The target is a capsule synthesis protein CapA domain-containing protein from Gammaproteobacteria, or possibly one domain of it.

Target sequence: MVICHWGVDFKLIHPEQEKLAKVLTQIGADVVIGHGAHTLQPIQSIHQKPVIFGIGNGVFNSNGHFEKYQALPYGAVVRINLSQSQLKLYPIYTHNQKTFWQPHIVDELQFEQAKSLLTHQLDPANYIVGQDDLGHYLQLNF

Starting minibinder sequence: MRARATATLREDGTYAVRLVVVSEERRTEAEIFLRITRAKLDELVGLLIEFLRDMDGDATLTLDLYEEGGSEPVESRTWRVN

The two are predicted to dock like this:
Amino acid sequence: MVICHWGVDFKLIHPEQEKLAKVLTQIGADVVIGHGAHTLQPIQSIHQKPVIFGIGNGVFNSNGHFEKYQALPYGAVVRINLSQSQLKLYPIYTHNQKTFWQPHIVDELQFEQAKSLLTHQLDPANYIVGQDDLGHYLQLNF
Amino acid sequence: MRARATATLREDGTYAVRLVVVSEERRTEAEIFLRITRAKLDELVGLLIEFLRDMDGDATLTLDLYEEGGSEPVESRTWRVN
């Protein structure tokens, strides 16, 4: 498992991120988790390994920045089960001015928007949608 | 762009690798931890050189090898990649 700080604040995936992810998965990384762009970025399958390019932020002053960069106000909490090679992503709503700087569990509409953003580059067979005590989640196996 | 790998040999014969990649615009500030064989470490170096060649501008890769518990590298190499 590899964790990367990368990307341009509030922007789409930079080609530099994709190229580095290819290096990491080729040498044996089973999962790559990125952050630093302060927004969700899509998941890709690279060398048949899950790469989450951006998990966003938990707390951020987002009002002017999300509107200025046309970025969606979501992040994700990541739960990893190494013994089962399982990763769960729980989207959260992070528009801090509306949430008093406390991330909120997403509702069904927000979940579908965050899911679409995260998964639009994946085959639906590569992830599972579920719900538990922590909320709605995407599950990836690695 | 600069890439720096610090690799420490472990008792089981694998390397604990800390790889740091920083671009000049700070678009990437990645710190990566790996546990890999010597063969995979050699492959990583080759892949990183190719990655750096694809970037704009001058780039360097530094590799420092340590024995477990060592305070100085037993080997240090630098590649300049244009």
């Amino acid at each position: 498992m590899v964790i990367c700080h990368w990307g341009v604040d509030f922007k789409l995936i930079h080609p530099e991120q994709e190229k580095l992810a290819k290096v990491l998965t080729q040498i044996g990384a089973d999962v790559v988790i990125g952050h630093g762009a302060h927004t969700l970025q899509p998941i890709q399958s690279i060398h048949q390994k899950p790469v989450i390019f951006g998990i966003g932020n938990g707390v951020f002053n987002s009002n002017g920045h999300f509107e200025k960069y046309q970025a969606l106000p979501y992040g994700a909490v990541v739960r990893i089960n190494l013994s089962q090679s399982q990763l769960k992503l729980y989207p959260i709503y992070t528009h801090n001015q509306k949430t008093f700087w406390q991330p909120h569990i997403v509702d069904e509409l927000q979940f579908e928007q965050a899911k679409s953003l995260l998964t639009h580059q994946l085959d639906p067979a590569n992830y599972i949608v579920g719900q538990d005590d922590l909320g709605h989640y995407l599950q990836l196996n690695f | 762009m600069r890439a720096r790998a610090t690799a420490t040999l472990r008792e089981d014969g694998t390397y604990a690798v800390r790889l740091v990649v920083v671009s000049e615009e700070r678009r990437t500030e990645a710190e990566i931890f790996l546990r890999i064989t010597r063969a995979k470490l050699d492959e990583l170096v080759g892949l990183l050189i190719e990655f750096l060649r694809d970037m704009d501008g001058d780039a360097t890769l530094t590799l420092d090898l340590y024995e477990e518990g060592g305070s100085e590298p037993v080997e240090s190499r630098t590649w300049r990649v244009n």

All structures and binding outcomes here are computed predictions, with no measurements behind them.

What does p.Glu29Gln do in the binder's third strand? It is predicted to leave binding about the same, so the starting design remains the baseline. Both residues hydrogen bond to target His5 backbone to backbone, a link that does not require a charged side chain.

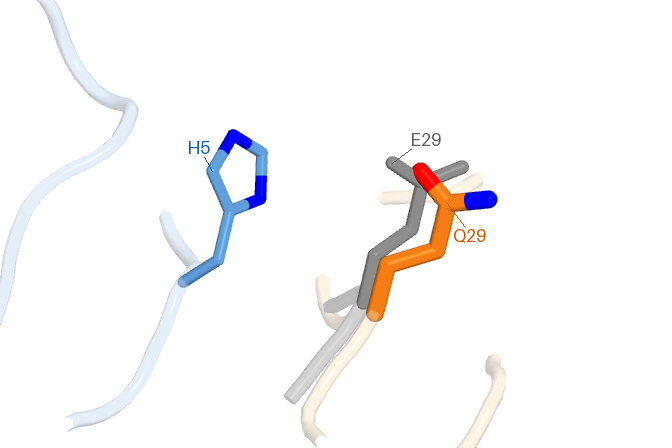
Binder edit p.Glu29Gln beside target His5, with the old side chain gray, the new one orange and the target blue. Only one of the repeated predictions is pictured each time, with dashes for its possible hydrogen bonds; only those that persist from model to model count as bonds in the text.

What about a positive charge there, with p.Glu29Arg? Predicted binding is again much the same, and the edit is not kept. Arg29 loses the backbone bond to target His5, and binder Arg27 loses contacts too. Binder Glu31 takes up a bond to His5 and binder Arg26 forms a salt bridge with target Glu16, which may compensate.

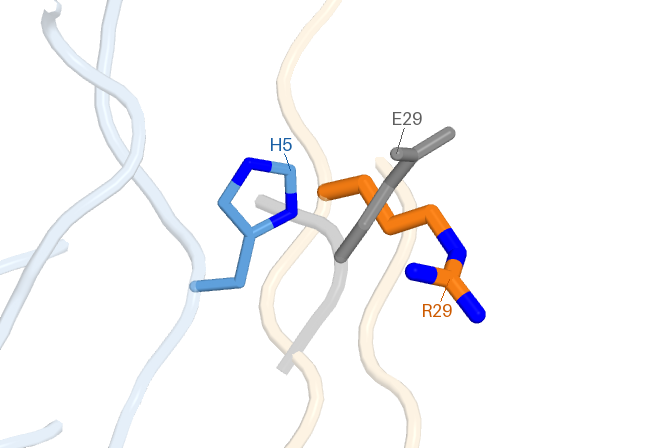
Binder edit p.Glu29Arg beside target His5.

How does p.Leu44Met fare in the binder's first helix? It is predicted neither to stabilize nor to destabilize the complex, so Leu44 stays. Methionine rests against target Ile27 as leucine does, suggesting that either hydrophobic side chain can cover this spot.

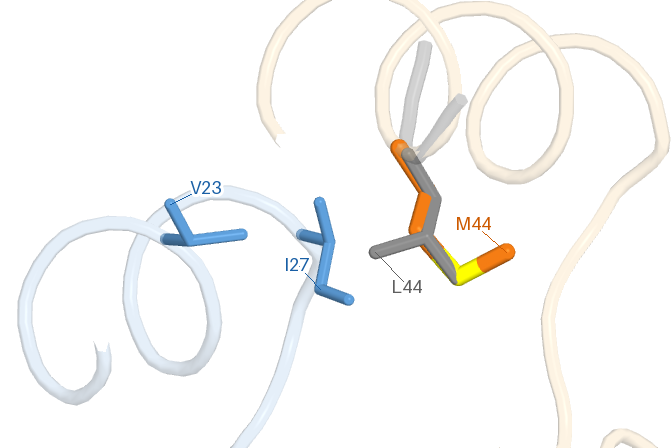
Binder edit p.Leu44Met with target Val23 and Ile27.

What happens with p.Glu29Ile + p.Lys40Arg, in strand and helix? Predicted binding holds level, and neither edit is retained. The backbone bond to target His5 again passes from binder position 29 to Glu31. Binder Arg40 keeps lysine's contact with target Ile27 and adds a hydrogen bond to its backbone, while binder Arg27 lets go of target Gly7 and Val8.

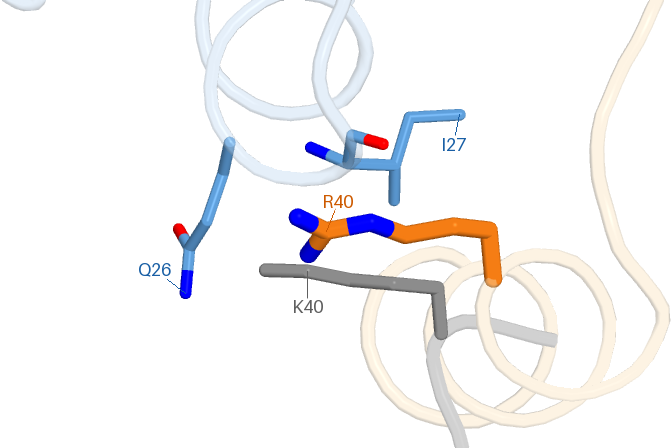
Binder edit p.Lys40Arg with target Gln26 and Ile27.

What comes of enlarging a third-strand side chain with p.Ala30Leu? This edit is predicted to improve binding, and the variant becomes the baseline. Alanine touches target Cys4 and shares a backbone bond with His5. Leucine gives up that bond but reaches target Val2, Cys4 and Leu24, probably burying more of the hydrophobic surface between the target's strand and helix. Nearby, binder Arg26 engages target Val8 and His14 as binder Arg27 loses contacts.

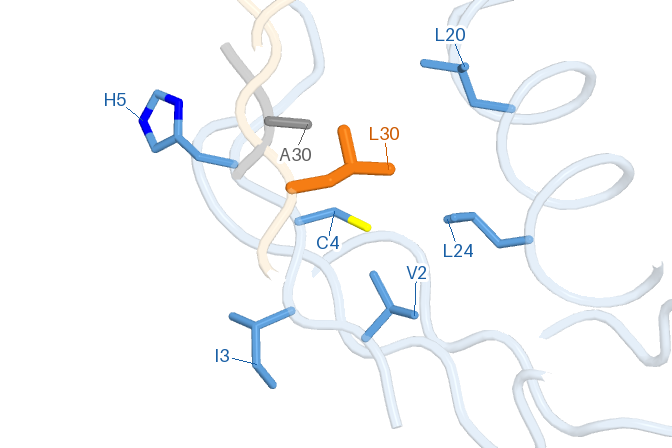
Binder edit p.Ala30Leu among target Val2, Ile3, Cys4, His5, Leu20 and Leu24.

How does the complex respond to p.Glu29Asp + p.Leu47Ile? The pair is predicted to destabilize it severely and is discarded. In the baseline, binder Glu29 bonds to the backbone of target His5, and helix residue Leu47 lies against target Val23 and Gln26. The variant cannot be placed reliably on the target, so no new contacts explain the loss, and neither edit can be singled out.

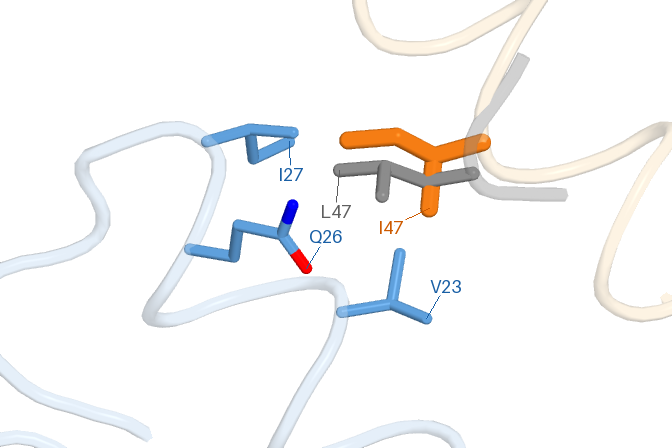
Binder edit p.Leu47Ile with target Val23, Gln26 and Ile27.

What does an aromatic ring do in the third strand, with p.Glu31Tyr? It has no appreciable effect on predicted binding, and the baseline stands. Tyrosine makes the same backbone bond to target Ile3 as glutamate, and its ring finds no additional partner.

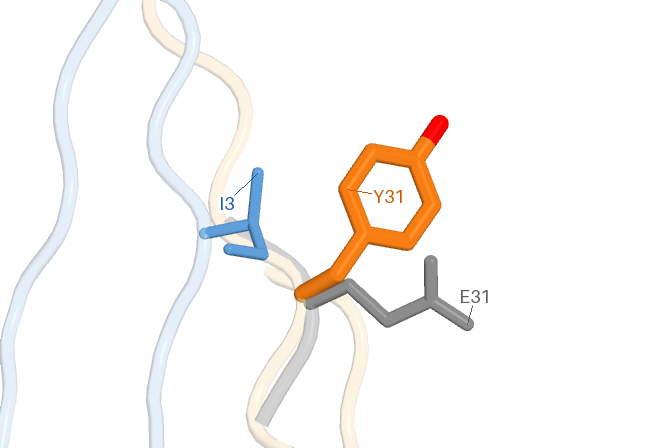
Binder edit p.Glu31Tyr beside target Ile3.

What if position 30 carries a charge, as in p.Leu30Glu? The edit is predicted to impair binding, so Leu30 stays. Glutamate leaves the patch formed by target Val2, Cys4 and Leu24 and lies against Trp6, Glu16 and Leu20 instead. Lost hydrophobic burial and repulsion from target Glu16 are both plausible costs.

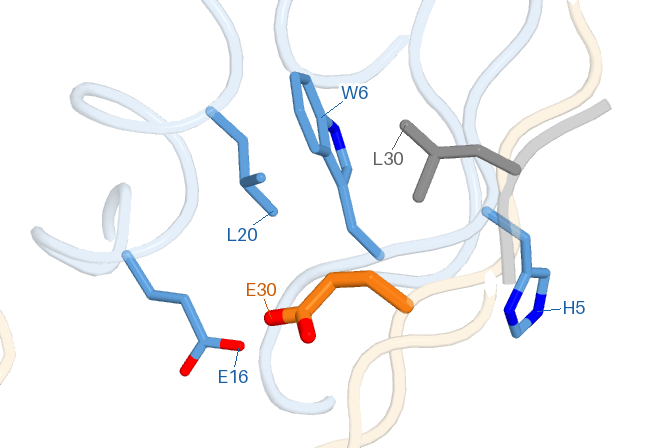
Binder edit p.Leu30Glu with target His5, Trp6, Glu16 and Leu20, the old binder overlaid on the new pose.

How does p.Glu29Thr compare with the baseline? It is predicted to impair binding greatly and is dropped. The binder shifts, Thr29 only grazes target Trp6, and the backbone bond to target His5 is gone. Binder Thr28 also loses target Trp6 and Glu16. Threonine's branched shape alone is a doubtful explanation, since similarly branched isoleucine is tolerated here, albeit in a binder with Ala30 and Arg40.

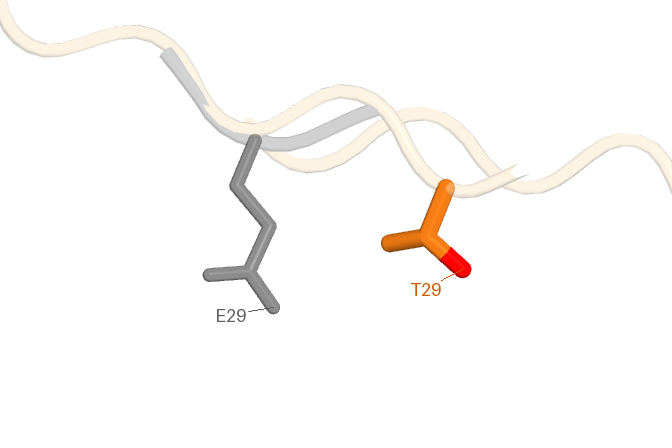
Binder edit p.Glu29Thr, with the old binder overlaid on the new pose.

What follows from p.Phe33Trp, farther along the strand? The larger ring is predicted to destabilize the complex markedly, and Phe33 is retained. Phenylalanine lies against target Met1 and Ile3 and shares a backbone bond with Met1, whereas tryptophan merely brushes target Val2 and Ile3. The pose moves and binder Thr28 and Glu29 lose their hydrogen bonds, suggesting that the bulk disturbs pairing along the strand.

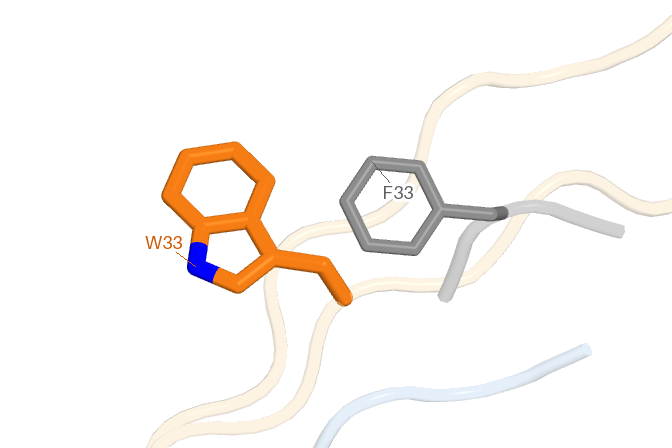
Binder edit p.Phe33Trp, with the old binder overlaid on the new pose.

What is the effect of p.Glu31Asp + p.Ile36Phe, in the strand and the following loop? Together they are predicted to stabilize the complex, and both enter the baseline. Asp31 preserves the backbone bond to target Ile3. Phe36 settles against target Ile27, which isoleucine hardly reaches, and binder Leu34, Lys40 and Glu43 gain contact with it too. Fuller burial of Ile27 is a likely reason, although neither edit is tested alone.

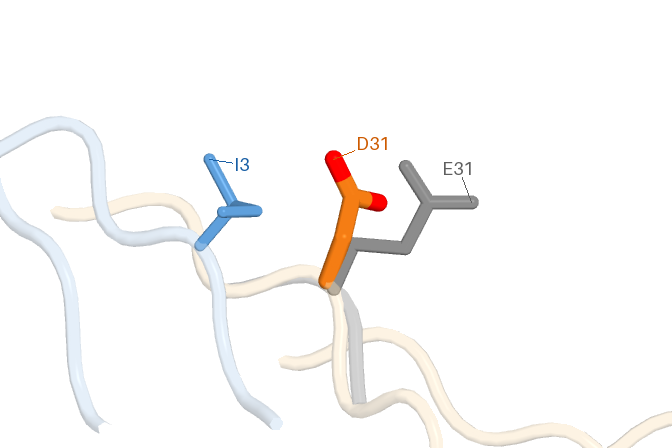
Binder edit p.Glu31Asp beside target Ile3.

What does a polar residue do in that loop, with p.Leu34Gln? Predicted stability is essentially unchanged, and Leu34 stays. Leucine's packing against target Ile27, Gly28 and Ala29 gives way to hydrogen bonds with the backbone of Ile27 and Ala29. The accessible backbone there seems to allow a roughly even trade.

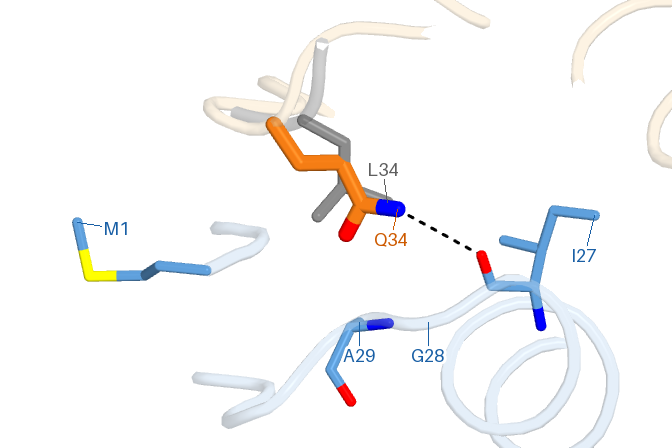
Binder edit p.Leu34Gln with target Met1, Ile27, Gly28 and Ala29.

How does p.Phe33Tyr fare? The added hydroxyl is predicted neither to improve nor to impair binding, and it is not adopted. Tyrosine reproduces phenylalanine's backbone bond to target Met1 and its contacts with Met1 and Ile3, consistent with a site that suits a single aromatic ring.

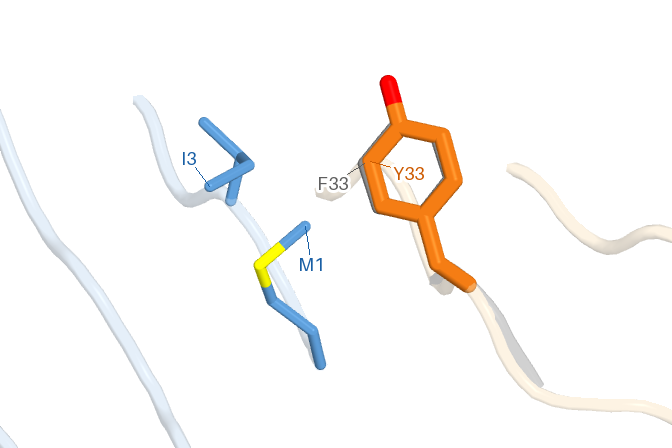
Binder edit p.Phe33Tyr with target Met1 and Ile3.

And p.Phe33Leu + p.Leu47Pro? This combination is predicted to impair binding, leaving the baseline as it is. Leu33 holds on to target Met1 but loses Ile3, while Pro47 keeps target Gln26 but loses Val23 and Ile27. Proline also lacks the backbone hydrogen that a helix normally uses for bonding. Both edits remove hydrophobic contact, so either may contribute.

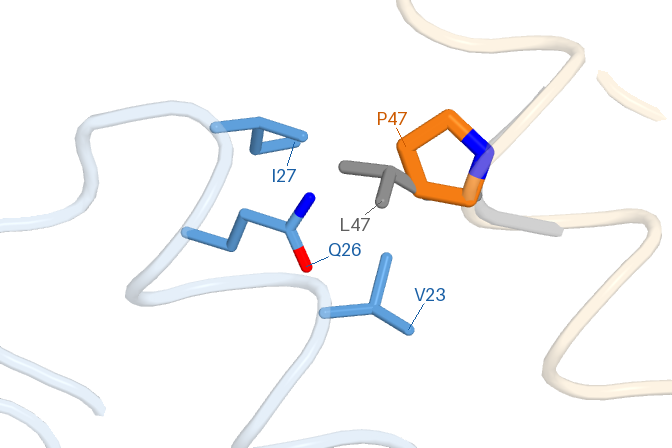
Binder edit p.Leu47Pro with target Val23, Gln26 and Ile27.

What does p.Leu48Ile do at the next helix position? Binding is predicted to stay about level, and the edit is set aside. Leucine only skims target Leu20 and Val23, and isoleucine makes no lasting contact, so there appears to be little to lose.

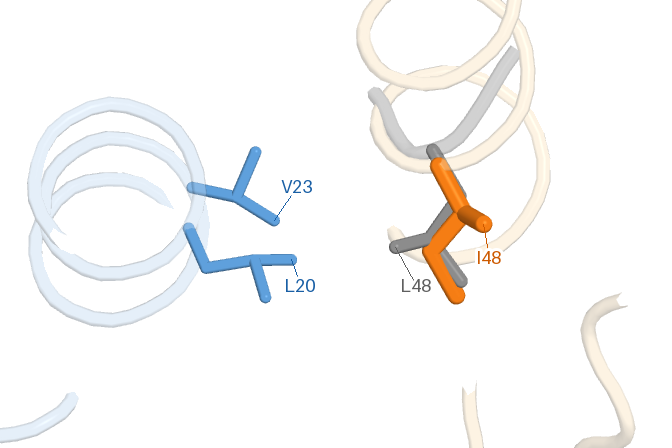
Binder edit p.Leu48Ile with target Leu20 and Val23.

What results from p.Leu30Gln + p.Phe36Asp? These polar replacements are predicted to destabilize the complex strongly and are rejected. Gln30 still meets target Val2 and Cys4 but exchanges Leu24 for Leu20, and Asp36 loses the ring's contact with target Ile27. Hydrogen bonds from binder Thr28 and Phe33 also disappear. Polar groups probably suit these hydrophobic surfaces poorly, though each edit's share is unknown.

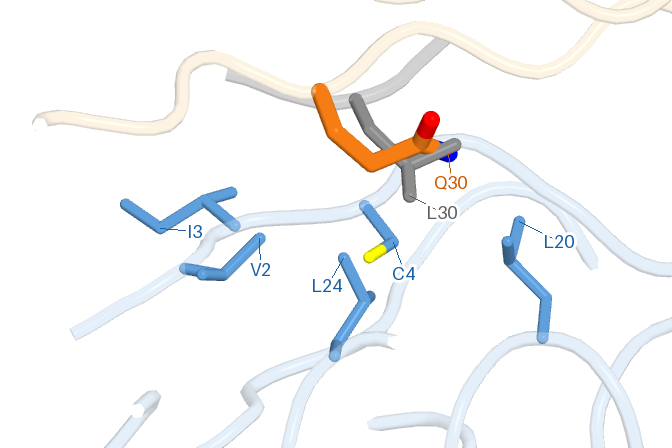
Binder edit p.Leu30Gln among target Val2, Ile3, Cys4, Leu20 and Leu24.

How does p.Glu24Pro behave in the binder's second strand? It makes little difference to predicted binding and is not carried forward. Neither residue has a persistent contact with the target, which may explain the indifference.

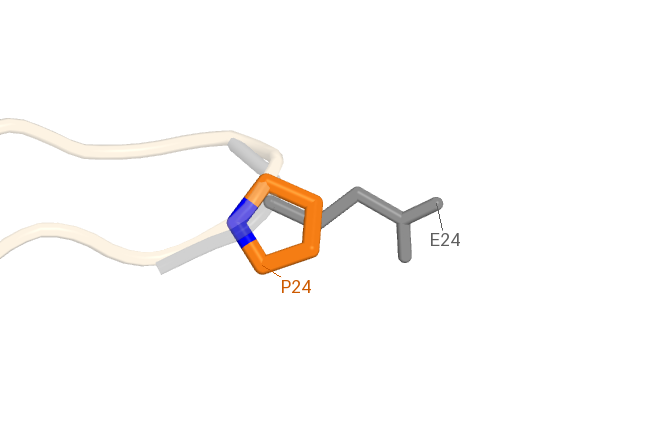
Close-up of binder edit p.Glu24Pro.

What do p.Arg26Glu + p.Glu43Met do, in the third strand and the helix? They are predicted to impair binding, and the baseline is kept. Arg26 touches target Val8, hydrogen bonds to His14 and forms a salt bridge with Glu16. Glu26 instead bonds to the backbone of target Gly7 and brings a like charge near Glu16, which loses its bond to binder Thr28. Met43 contacts target Ile27 as glutamate does, so the charge reversal is the likelier cause, though it is not isolated.

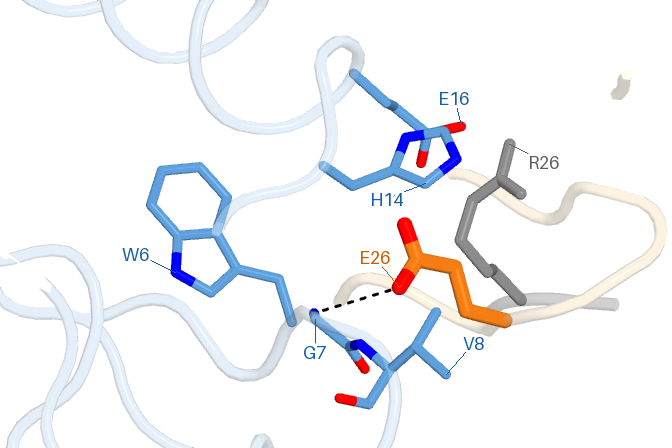
Binder edit p.Arg26Glu with target Trp6, Gly7, Val8, His14 and Glu16.

The best design overall carries p.Ala30Leu + p.Glu31Asp + p.Ile36Phe, which together are predicted to improve binding greatly over the start.

Final sequence: MRARATATLREDGTYAVRLVVVSEERRTELDIFLRFTRAKLDELVGLLIEFLRDMDGDATLTLDLYEEGGSEPVESRTWRVN

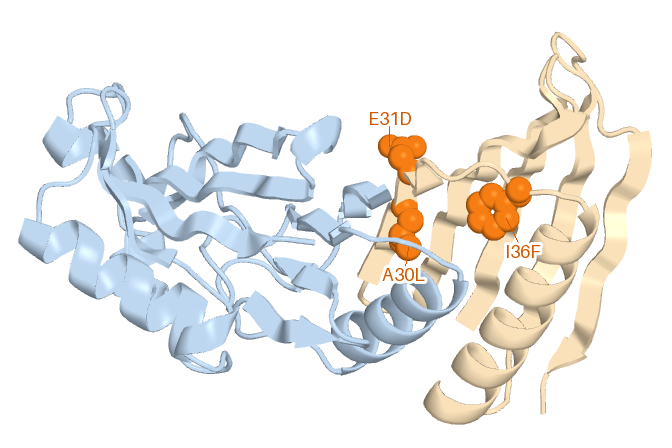
The final complex, with the target pale blue, the binder pale orange and the side chains that differ from the start as orange spheres.

The predictions favor a binder whose third strand pairs with the target's opening strand, through backbone bonds from binder positions 29, 31 and 33 to target His5, Ile3 and Met1. Along it, they favor hydrophobic leucine at 30 for target Val2, Cys4 and Leu24, and phenylalanine or tyrosine at 33, while 31 accepts glutamate, tyrosine or aspartate. At the polar end, positive Arg26 and hydrogen-bonding Thr28 complement target Glu16.

Against the target's helix, the favored design surrounds Ile27 with binder Leu34, Phe36, Lys40, Glu43, Leu44 and Leu47, with glutamine tolerated at 34 and methionine at 44. Binder Phe51, Asp54 and Met55 cover the region around target Lys19, though no variant tests them.

The predictions argue against glutamate at binder position 30, tryptophan at 33 and threonine at 29. On the less direct evidence of paired edits, they also discourage a negative charge at 26, polar residues at 30 and 36 together, Asp29 with Ile47, and Leu33 with Pro47.